The target is a pseudomurein-binding repeat containing protein from Methanobacteriales, possibly just one domain of it.

Target sequence: MYIVIAHMEEAGDRVTGFMKSEGRLPNYVNCLCYDTLEVDHNIVDQNVTMPQFLYMATALLGSNGSVEIRDVNPASSPLDHMVSGQILESEYRSMAQNIKNFIESNGKAPNYANSSLGKIPFDMLIYIYARIYSFMGSYHMPPEHINIGFLQEDDSIEQV

Starting nanobody, numbered sequentially along the chain: EVQLVESGGGLVQPGGSLRLSCAASGVTSSTYVMGWFRQAPGKGREFVATHLNGRRGSRTNYADSVKGRFTISRDNAGNSVYLQMNSLRAEDTAVYYCLFVVDDSVNGDKYYVYWGQGTQVTVSS

Modelled complex:
């Protein structure tokens, strides 16, 4: 089962929307994926966990357009503190590489990622990468930065 | 209060050109993303072009269907965005909407999204 950027953009929208409305992580998100990377592929539904979502989101930023879905165990003891500030594109890309490598080496999600703002907990990492993909789906280019803060803010990317 | 005013739509023959304009008023913060989307009858809103005004330079992107024919640009003096549409085709017939995304850099934590009301482009032989 393979996921491409368009699938992650849709999943990122769903995760972002859930977290904004519910103030917590979803247990899983439904993703469309391909059974093969060929033109005659089938599109299938896949329910993925937040550890799997983080792996796919971080691995796709450094890939040539696709990532194979894999099993990822939950973080052992996720940090329970908040950080705030701004993460530039060069940093969220380098963080993605580190997160991807950690998951591939350990078979589980990290408790946190190191950043210029300190240690970013697993839950905030989900929200960061969900918003990166939601932005790319909405505006068709990577964001120059992502602001991080608490989930309770009614920070609407889209208002009418 | 932010308001967006689109202009430049109309009726044109295949192979012709149009230039769409969108002017924003009431913007007091940096415009982060400007763009054009379109909607043909019975279809969803479709991406056409975006321009990101980054701190480290600007970037543009285009839908594959318009690459080489359409050019997005902006007015450096104001909050205006333009779409130069050349070599127009019947399938370009749609209502064109401008998009502004404003980054409140003072707080650095919010994006405000504004859509225009749309301008009709009709490409008909």
């Amino acid at each position: 089962m393979y996921i491409v950027i368009a699938h992650m953009e849709e999943a990122g929208d769903r995760v972002t929307g859930f977290m904004k409305s519910e103030g917590r992580l979803p247990n899983y998100v439904n993703c469309l994926c391909y059974d093969t990377l060929e033109v005659d592929h089938n599109i299938v539904d896949q329910n993925v966990t937040m550890p799997q979502f983080l792996y796919m989101a971080t691995a796709l930023l450094g890939s040539n357009g696709s990532v194979e879905i894999r099993d990822v165990n939950p973080a052992s003891s996720p940090l329970d503190h908040m950080v705030s500030g701004q993460i530039l594109e060069s940093e969220y890309r380098s963080m993605a590489q580190n997160i991807k490598n950690f998951i591939e080496s350990n078979g589980k999600a990290p408790n946190y990622a190191n950043s210029s703002l300190g240690k970013i907990p697993f839950d905030m990492l989900i929200y960061i990468y969900a918003r990166i993909y939601s932005f790319m789906g909405s505006y068709h280019m990577p964001p120059e930065h992502i602001n991080i803060g608490f989930l309770q803010e009614d920070d609407s990317i889209e208002q009418v | 209060e932010v308001q967006l005013v689109e202009s430049g739509g109309g009726l044109v023959q295949p192979g012709g050109s149009l230039r769409l304009s969108c002017a924003a008023s009431g913007v007091t913060s940096s415009t982060y993303v400007m763009g054009w989307f379109r909607q043909a009858p019975g279809k969803g809103r479709e991406f056409v072009a975006t321009h990101l005004n980054g701190r480290r330079g600007s970037r543009t992107n285009y839908a594959d269907s318009v690459k080489g024919r359409f050019t997005i640009s902006r007015d450096n003096a104001g909050n205006s965005v333009y779409l130069q549409m050349n070599s127009l085709r019947a399938e370009d017939t749609a209502v064109y909407y401008c998009l502004f995304v404003v980054d409140d850099s003072v707080n650095g934590d919010k994006y405000y999204v504004y859509w225009g009301q749309g301008t009709q482009v009709t490409v008909s032989s």

Every structure and binding verdict here comes from computation rather than experiment.

The first variant was T50S+L99E+Y111W+Y114H. Binder T50 (CDR2) and L99 (CDR3) both packed against target Y139, with T50 also hydrogen bonding to its backbone, while Y111 and Y114 only grazed the target. It underperformed the starting baseline badly in silico and gave no reliable pose. A charge in place of the leucine may have spoiled the nonpolar surface around Y139.

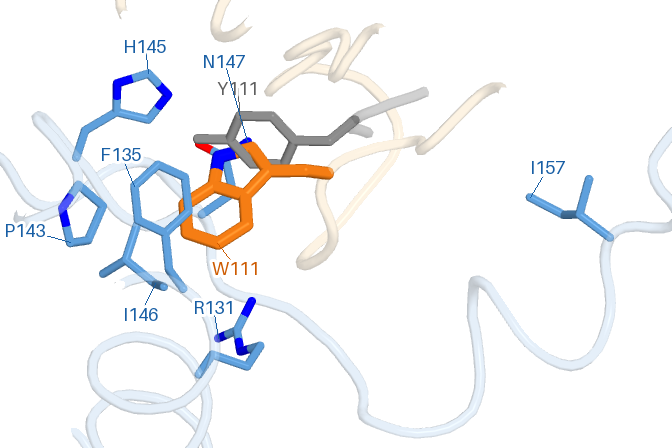
Y111W near target F135, H145 and I157, with the old side chain gray, the new one orange and target residues blue. Dashes in these pictures mark polar contacts in a single prediction; the text goes by what most predictions agree on, which may be fewer bonds.

V33P+R55K+Y111I changed CDR1's V33, which rested on target Y139, CDR2's R55, whose backbone bonded to target E144, and the loosely engaged Y111. It was predicted to be very harmful, and no dependable complex emerged. Proline lacks a backbone NH and could have distorted CDR1.

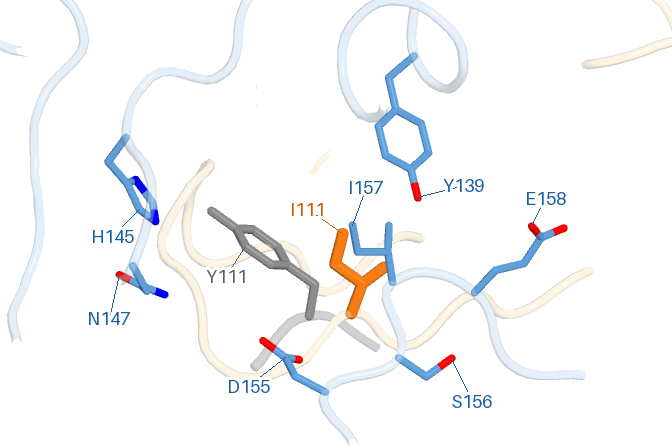
Y111I overlaid on the baseline pose, near target H145, N147 and I157.

In R59Y+G108N+D109Y+V113N, CDR2's R59 had formed a salt bridge with target E89. In CDR3, G108 had bonded through its backbone to target N147, D109 had brushed that residue, and V113 had leaned on target I157. The variant underperformed by a wide margin in silico, with no trustworthy pose. Tyrosine cannot supply a salt bridge, which is one possible cause.

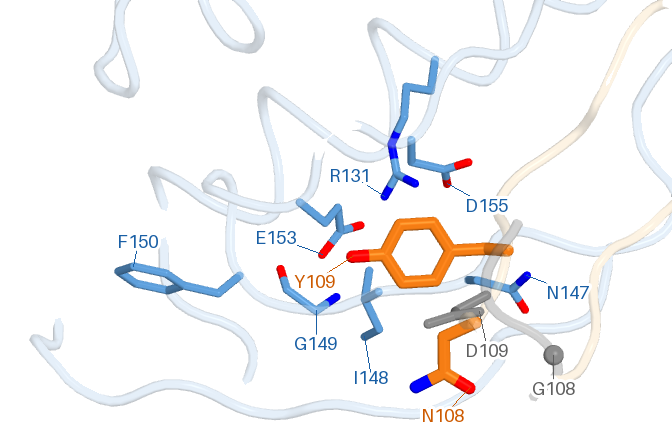
D109Y and G108N overlaid on the baseline pose, near target R131, N147 and D155.

G108N+V113E revisited two of those positions, with their contacts to target N147 and I157. It outperformed the start in silico and became the baseline. N108 kept the backbone bond, while E113 both packed on and hydrogen bonded to target Y139. Glutamate probably suited the spot because its methylenes can lie against a ring while its carboxylate accepts a hydrogen bond, though the two mutations were not separated.

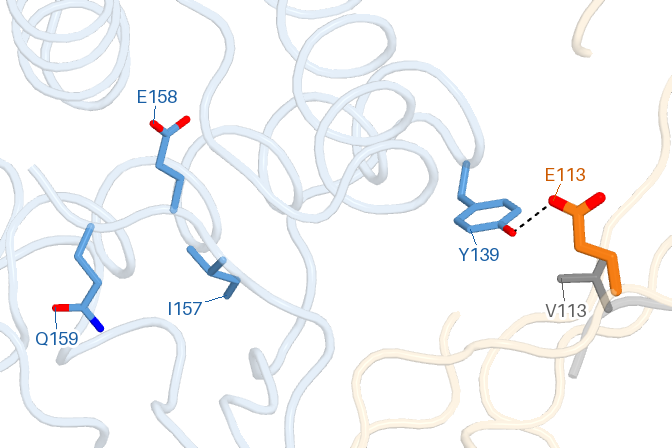
V113E beside target Y139, I157 and Q159.

Next came V33E+V102T+N108G+D109G. V33 sat on target Y139, V102 had no stable contact, N108 bonded to target N147, and D109 now bonded to and packed on target Y127. The set was predicted to be strongly harmful, and the model could not place the binder reliably. A charge at 33 may have been poorly accommodated, and two adjacent glycines could have loosened CDR3.

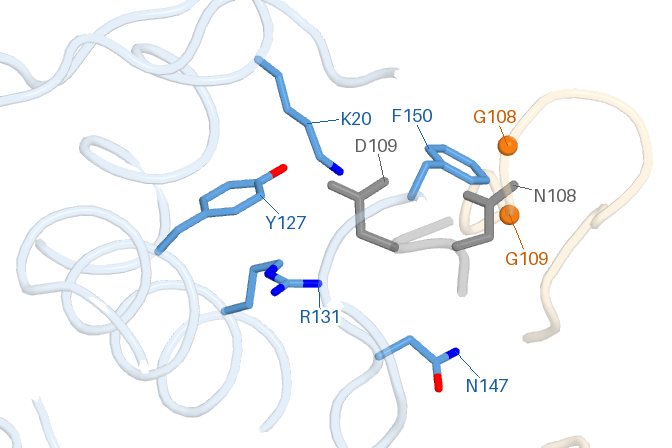
D109G and N108G overlaid on the baseline pose, near target Y127, R131 and N147.

Y32F+T50V+Y111F removed three hydroxyls. CDR1's Y32 had packed on target F135, E144 and H145 and bonded to the E144 backbone. T50 had bonded to the target Y139 backbone, and Y111, now against F135, to that of H145. In silico, this fell far short of the baseline. F32 made no lasting contact, V50 only skimmed the surface, and F111 kept just its packing. The hydroxyls had probably helped hold these side chains in place.

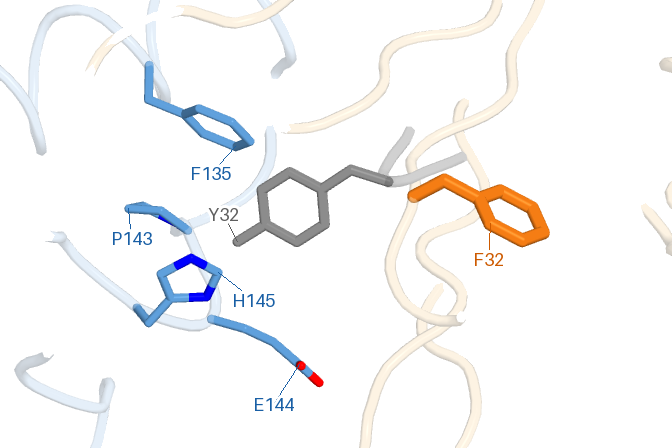
Y32F near target F135, E144 and H145.

T50S+G54V+D103S+Y111F altered T50 and Y111 again, along with CDR2's G54, which grazed target E144, and CDR3's D103, which bonded to target H145. It underperformed heavily in silico, leaving no credible pose. The changes at 103 and 111 may have cost both bonds to H145 at once.

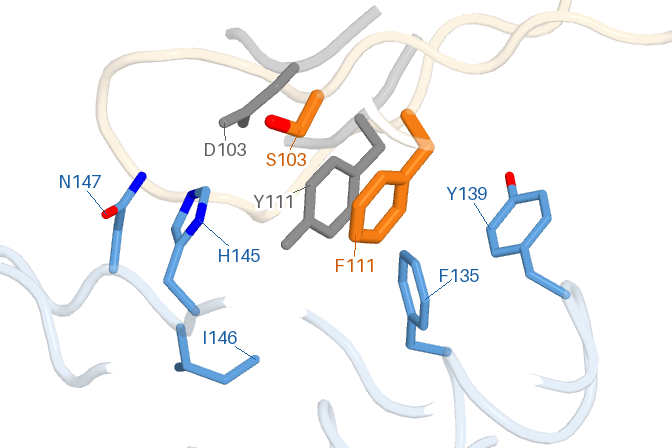
Y111F and D103S near target F135, H145 and N147.

L99Y+Y111Q replaced the leucine against target Y139 and the tyrosine against target F135. The pair was predicted to be very harmful, and the binder's placement was uncertain. A rigid ring may have crowded position 99, while glutamine offered F135 less nonpolar surface.

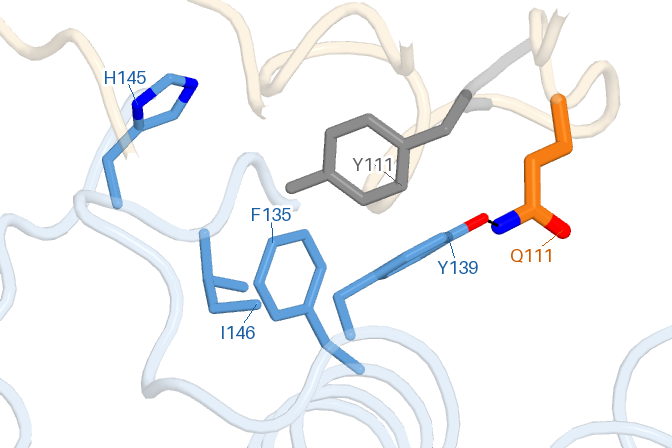
Y111Q near target F135, Y139 and H145.

In V101P+D109S, the original CDR3 residues touched target Y139 and Y127, respectively. This variant did far worse than the baseline in silico and yielded no convincing complex. Proline could have bent the base of the loop, though its effect was not isolated.

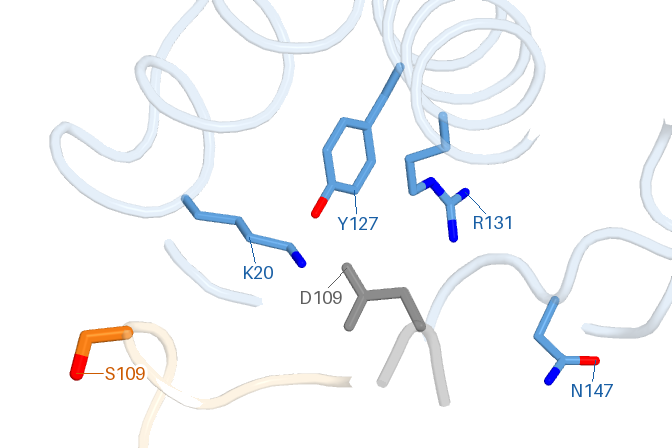
D109S overlaid on the baseline pose, near target Y127, R131 and N147.

Y32F+G54Y+R59K involved Y32's bond to target E144, G54's light touch on the same residue, and R59's salt bridge to target E89. The predicted harm was large, with no reliable pose. Lysine preserved the charge, so the missing hydroxyl, the bulk at 54 or lysine's different geometry might have been responsible.

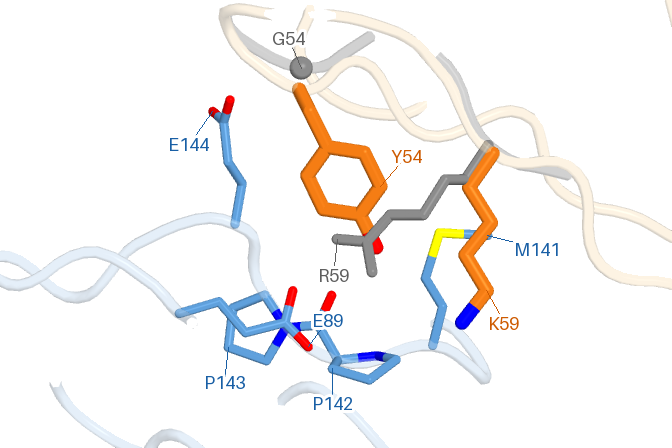
R59K and G54Y overlaid on the baseline pose, near target E89, P142 and E144.

Y32A+V33I+N107H+N108Q changed the CDR1 pair on target F135 and Y139, plus N107, at the fringe near target I148, and N108, bonded to target N147. It underperformed in silico, though less severely than the earlier losses. The binder shifted, and I33 reached target F135 and M141, but A32 and H107 had no stable contacts and Q108 only brushed N147. T50 also lost Y139, so the new packing apparently did not repay the losses.

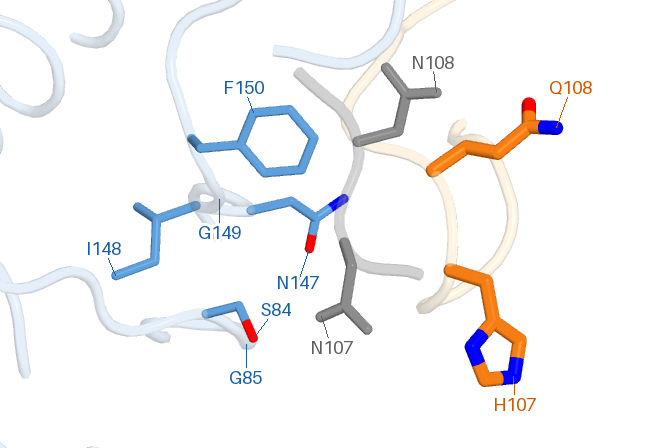
N108Q and N107H near target N147, I148 and F150.

T50V+V101K+Y111S+E113Q swapped three residues that contacted target Y139, along with Y111 on target F135. It was predicted to be severely harmful, and no dependable pose was found. Disturbing so much of the packing on both rings was probably too costly.

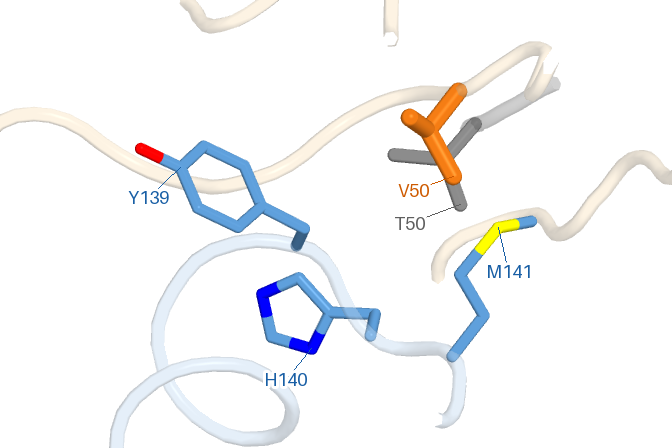
T50V near target Y139, H140 and M141.

In R55N+G57S+D109Y, R55 had bonded to target Q86 and E144, its CDR2 neighbor G57 had no regular contact, and D109 had engaged target Y127. The combination was predicted to be helpful and became the baseline. Y109 packed on target G149, N55 and S57 touched the target only lightly, and N108 lost its bond to N147. The contacts do not readily explain the gain. Since D109Y and G108N both appeared in successful variants, R59Y and V113N looked the likelier culprits in the third one.

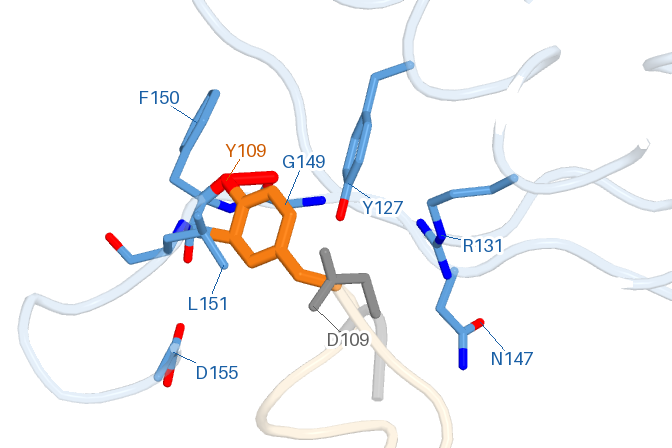
D109Y near target Y127, N147 and G149.

L99M+D103E+S105R+Y111L lay entirely in CDR3. L99 packed on target Y139, D103 bonded to target H145 and N147, and S105 and Y111 had only glancing contacts in this baseline. The variant outperformed it in silico and took its place. M99 kept Y139, E103 retained both bonds and added packing on H145, and R105 stayed peripheral. L111 packed on target F135 and I157 and paired backbone to backbone with target E158, while N55 gained a backbone bond to E144. A compact hydrophobe at 111 may have let CDR3 settle along the target strand, although no single mutation can be credited.

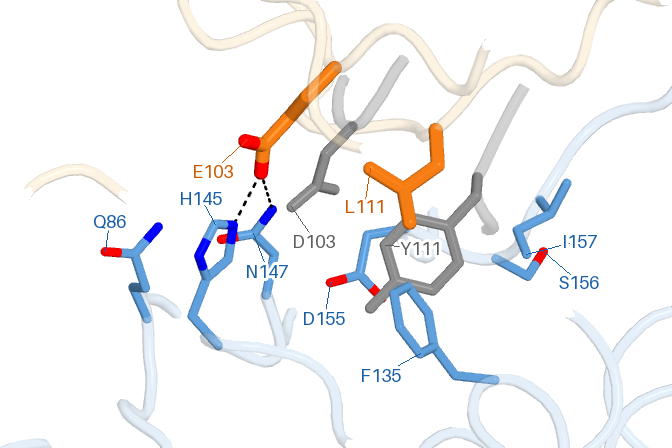
Y111L and D103E near target F135, H145, N147 and I157.

L52G+Y109M+E113Q followed. CDR2's L52 covered target F135, M141 and P143, Y109 now lay on target N147, and E113 engaged target Y139, I157, E158 and Q159. This was predicted to be very harmful. G52 made only faint contact, M109 kept N147, and Q113 held Y139 and E158 but lost I157 and Q159. Removing the leucine probably left a hydrophobic gap, compounded by the thinner contacts at 113.

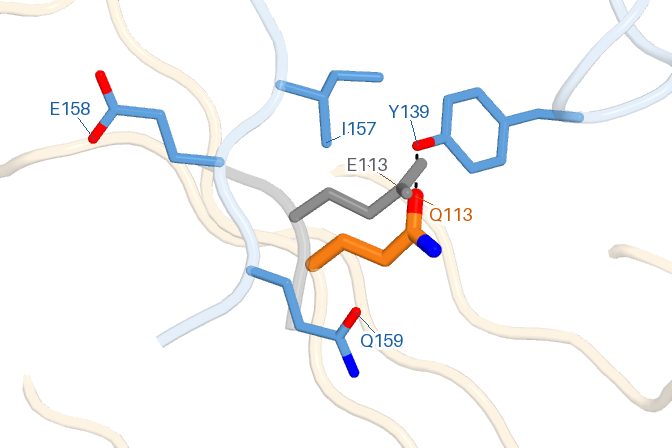
E113Q beside target Y139, I157, E158 and Q159.

E103L+Y109R+L111Y replaced the CDR3 residues on target H145, N147, F135 and I157. It underperformed drastically in silico. The binder moved, putting L103 on target M82, R109 in a salt bridge with target D123, and Y111 against target M19 and M124. Leucine could not reproduce E103's side-chain hydrogen bonds, which may have helped dislodge the loop. New contacts in a displaced pose were no sign of progress.

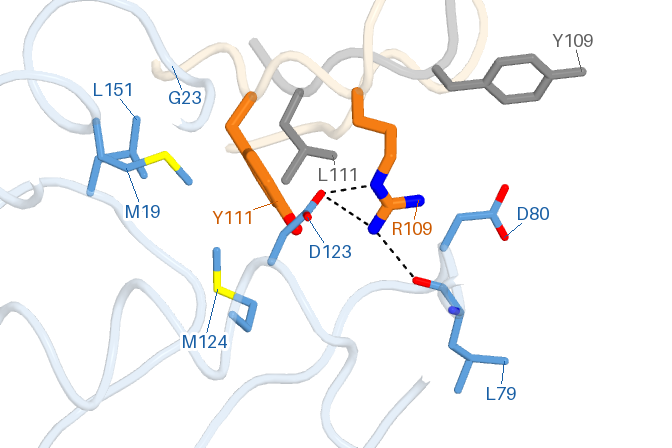
L111Y and Y109R near target M19, D123 and M124, with the old binder overlaid on the new pose.

Y32R+E113D changed two well-connected residues: Y32 on target F135, E144 and H145, and E113 on target Y139 and the I157 to Q159 strand. The pair was predicted to do substantial harm. R32 retained only H145, and D113 only Y139. Arginine apparently could not stand in for the ring, and aspartate, despite its matching charge, seemed too short to bridge both sites.

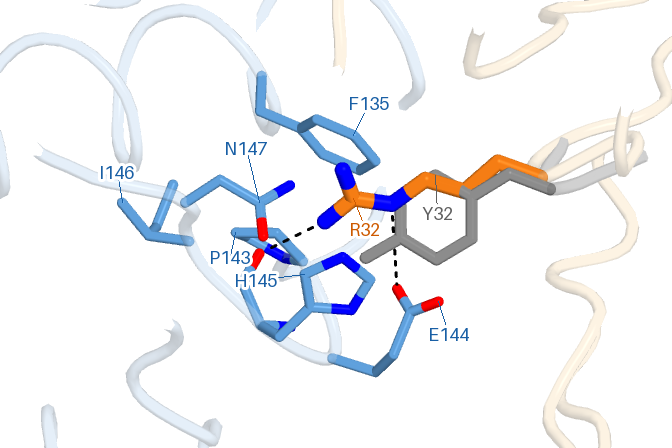
Y32R near target F135, E144 and H145.

Y32K+T50R+G54S+L111A altered Y32 and L111, both on target F135, together with T50 on target Y139 and G54 beside target E144. It greatly underperformed in silico and produced no credible pose. Lysine and alanine probably covered F135 poorly, and arginine may have been too large for position 50.

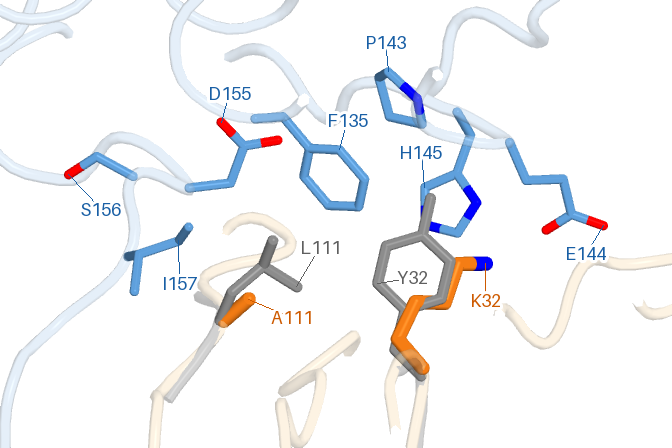
Y32K and L111A overlaid on the baseline pose, near target F135, H145 and I157.

The best design was therefore the L99M+D103E+S105R+Y111L variant, which also carried G108N+V113E and R55N+G57S+D109Y. It far outperformed the start in silico, with a confidently predicted interface.

Its sequence: EVQLVESGGGLVQPGGSLRLSCAASGVTSSTYVMGWFRQAPGKGREFVATHLNGNRSSRTNYADSVKGRFTISRDNAGNSVYLQMNSLRAEDTAVYYCMFVVEDRVNNYKLYEYWGQGTQVTVSS

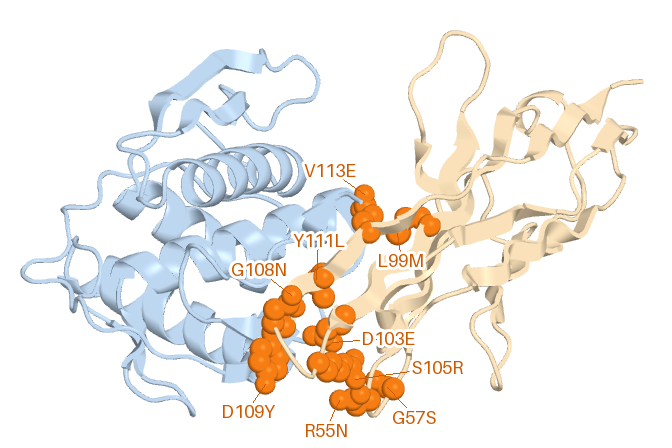
The whole final complex, with the target pale blue, the binder pale orange and side chains that differ from the start as orange spheres.

The predictions favor a binder that covers the target's helical F135 and Y139 with nonpolar surface: V33 on both, L52 and L111 on F135, and M99 and V101 on Y139. They also favor side chains that pack and hydrogen bond together, namely tyrosine at binder position 32 for target E144 and H145, threonine at 50 for Y139, and glutamate at 103 for H145 and N147. Glutamate at 113 linked Y139 to the target's I157 to Q159 strand, where binder 111 and 113 paired with the E158 backbone. Around this core, binder R59 and K110 formed salt bridges with target E89 and E158, and framework F47 and N61 held target H140.

The predictions disfavor replacing Y32, T50 or R59, stripping the side chain from 52, shortening or neutralizing E113, and putting charges or prolines among the hydrophobic residues facing Y139. Binder positions 55, 57, 105, 108 and 109 looked more accommodating. Because every variant combined mutations, these preferences remain inferences from grouped changes.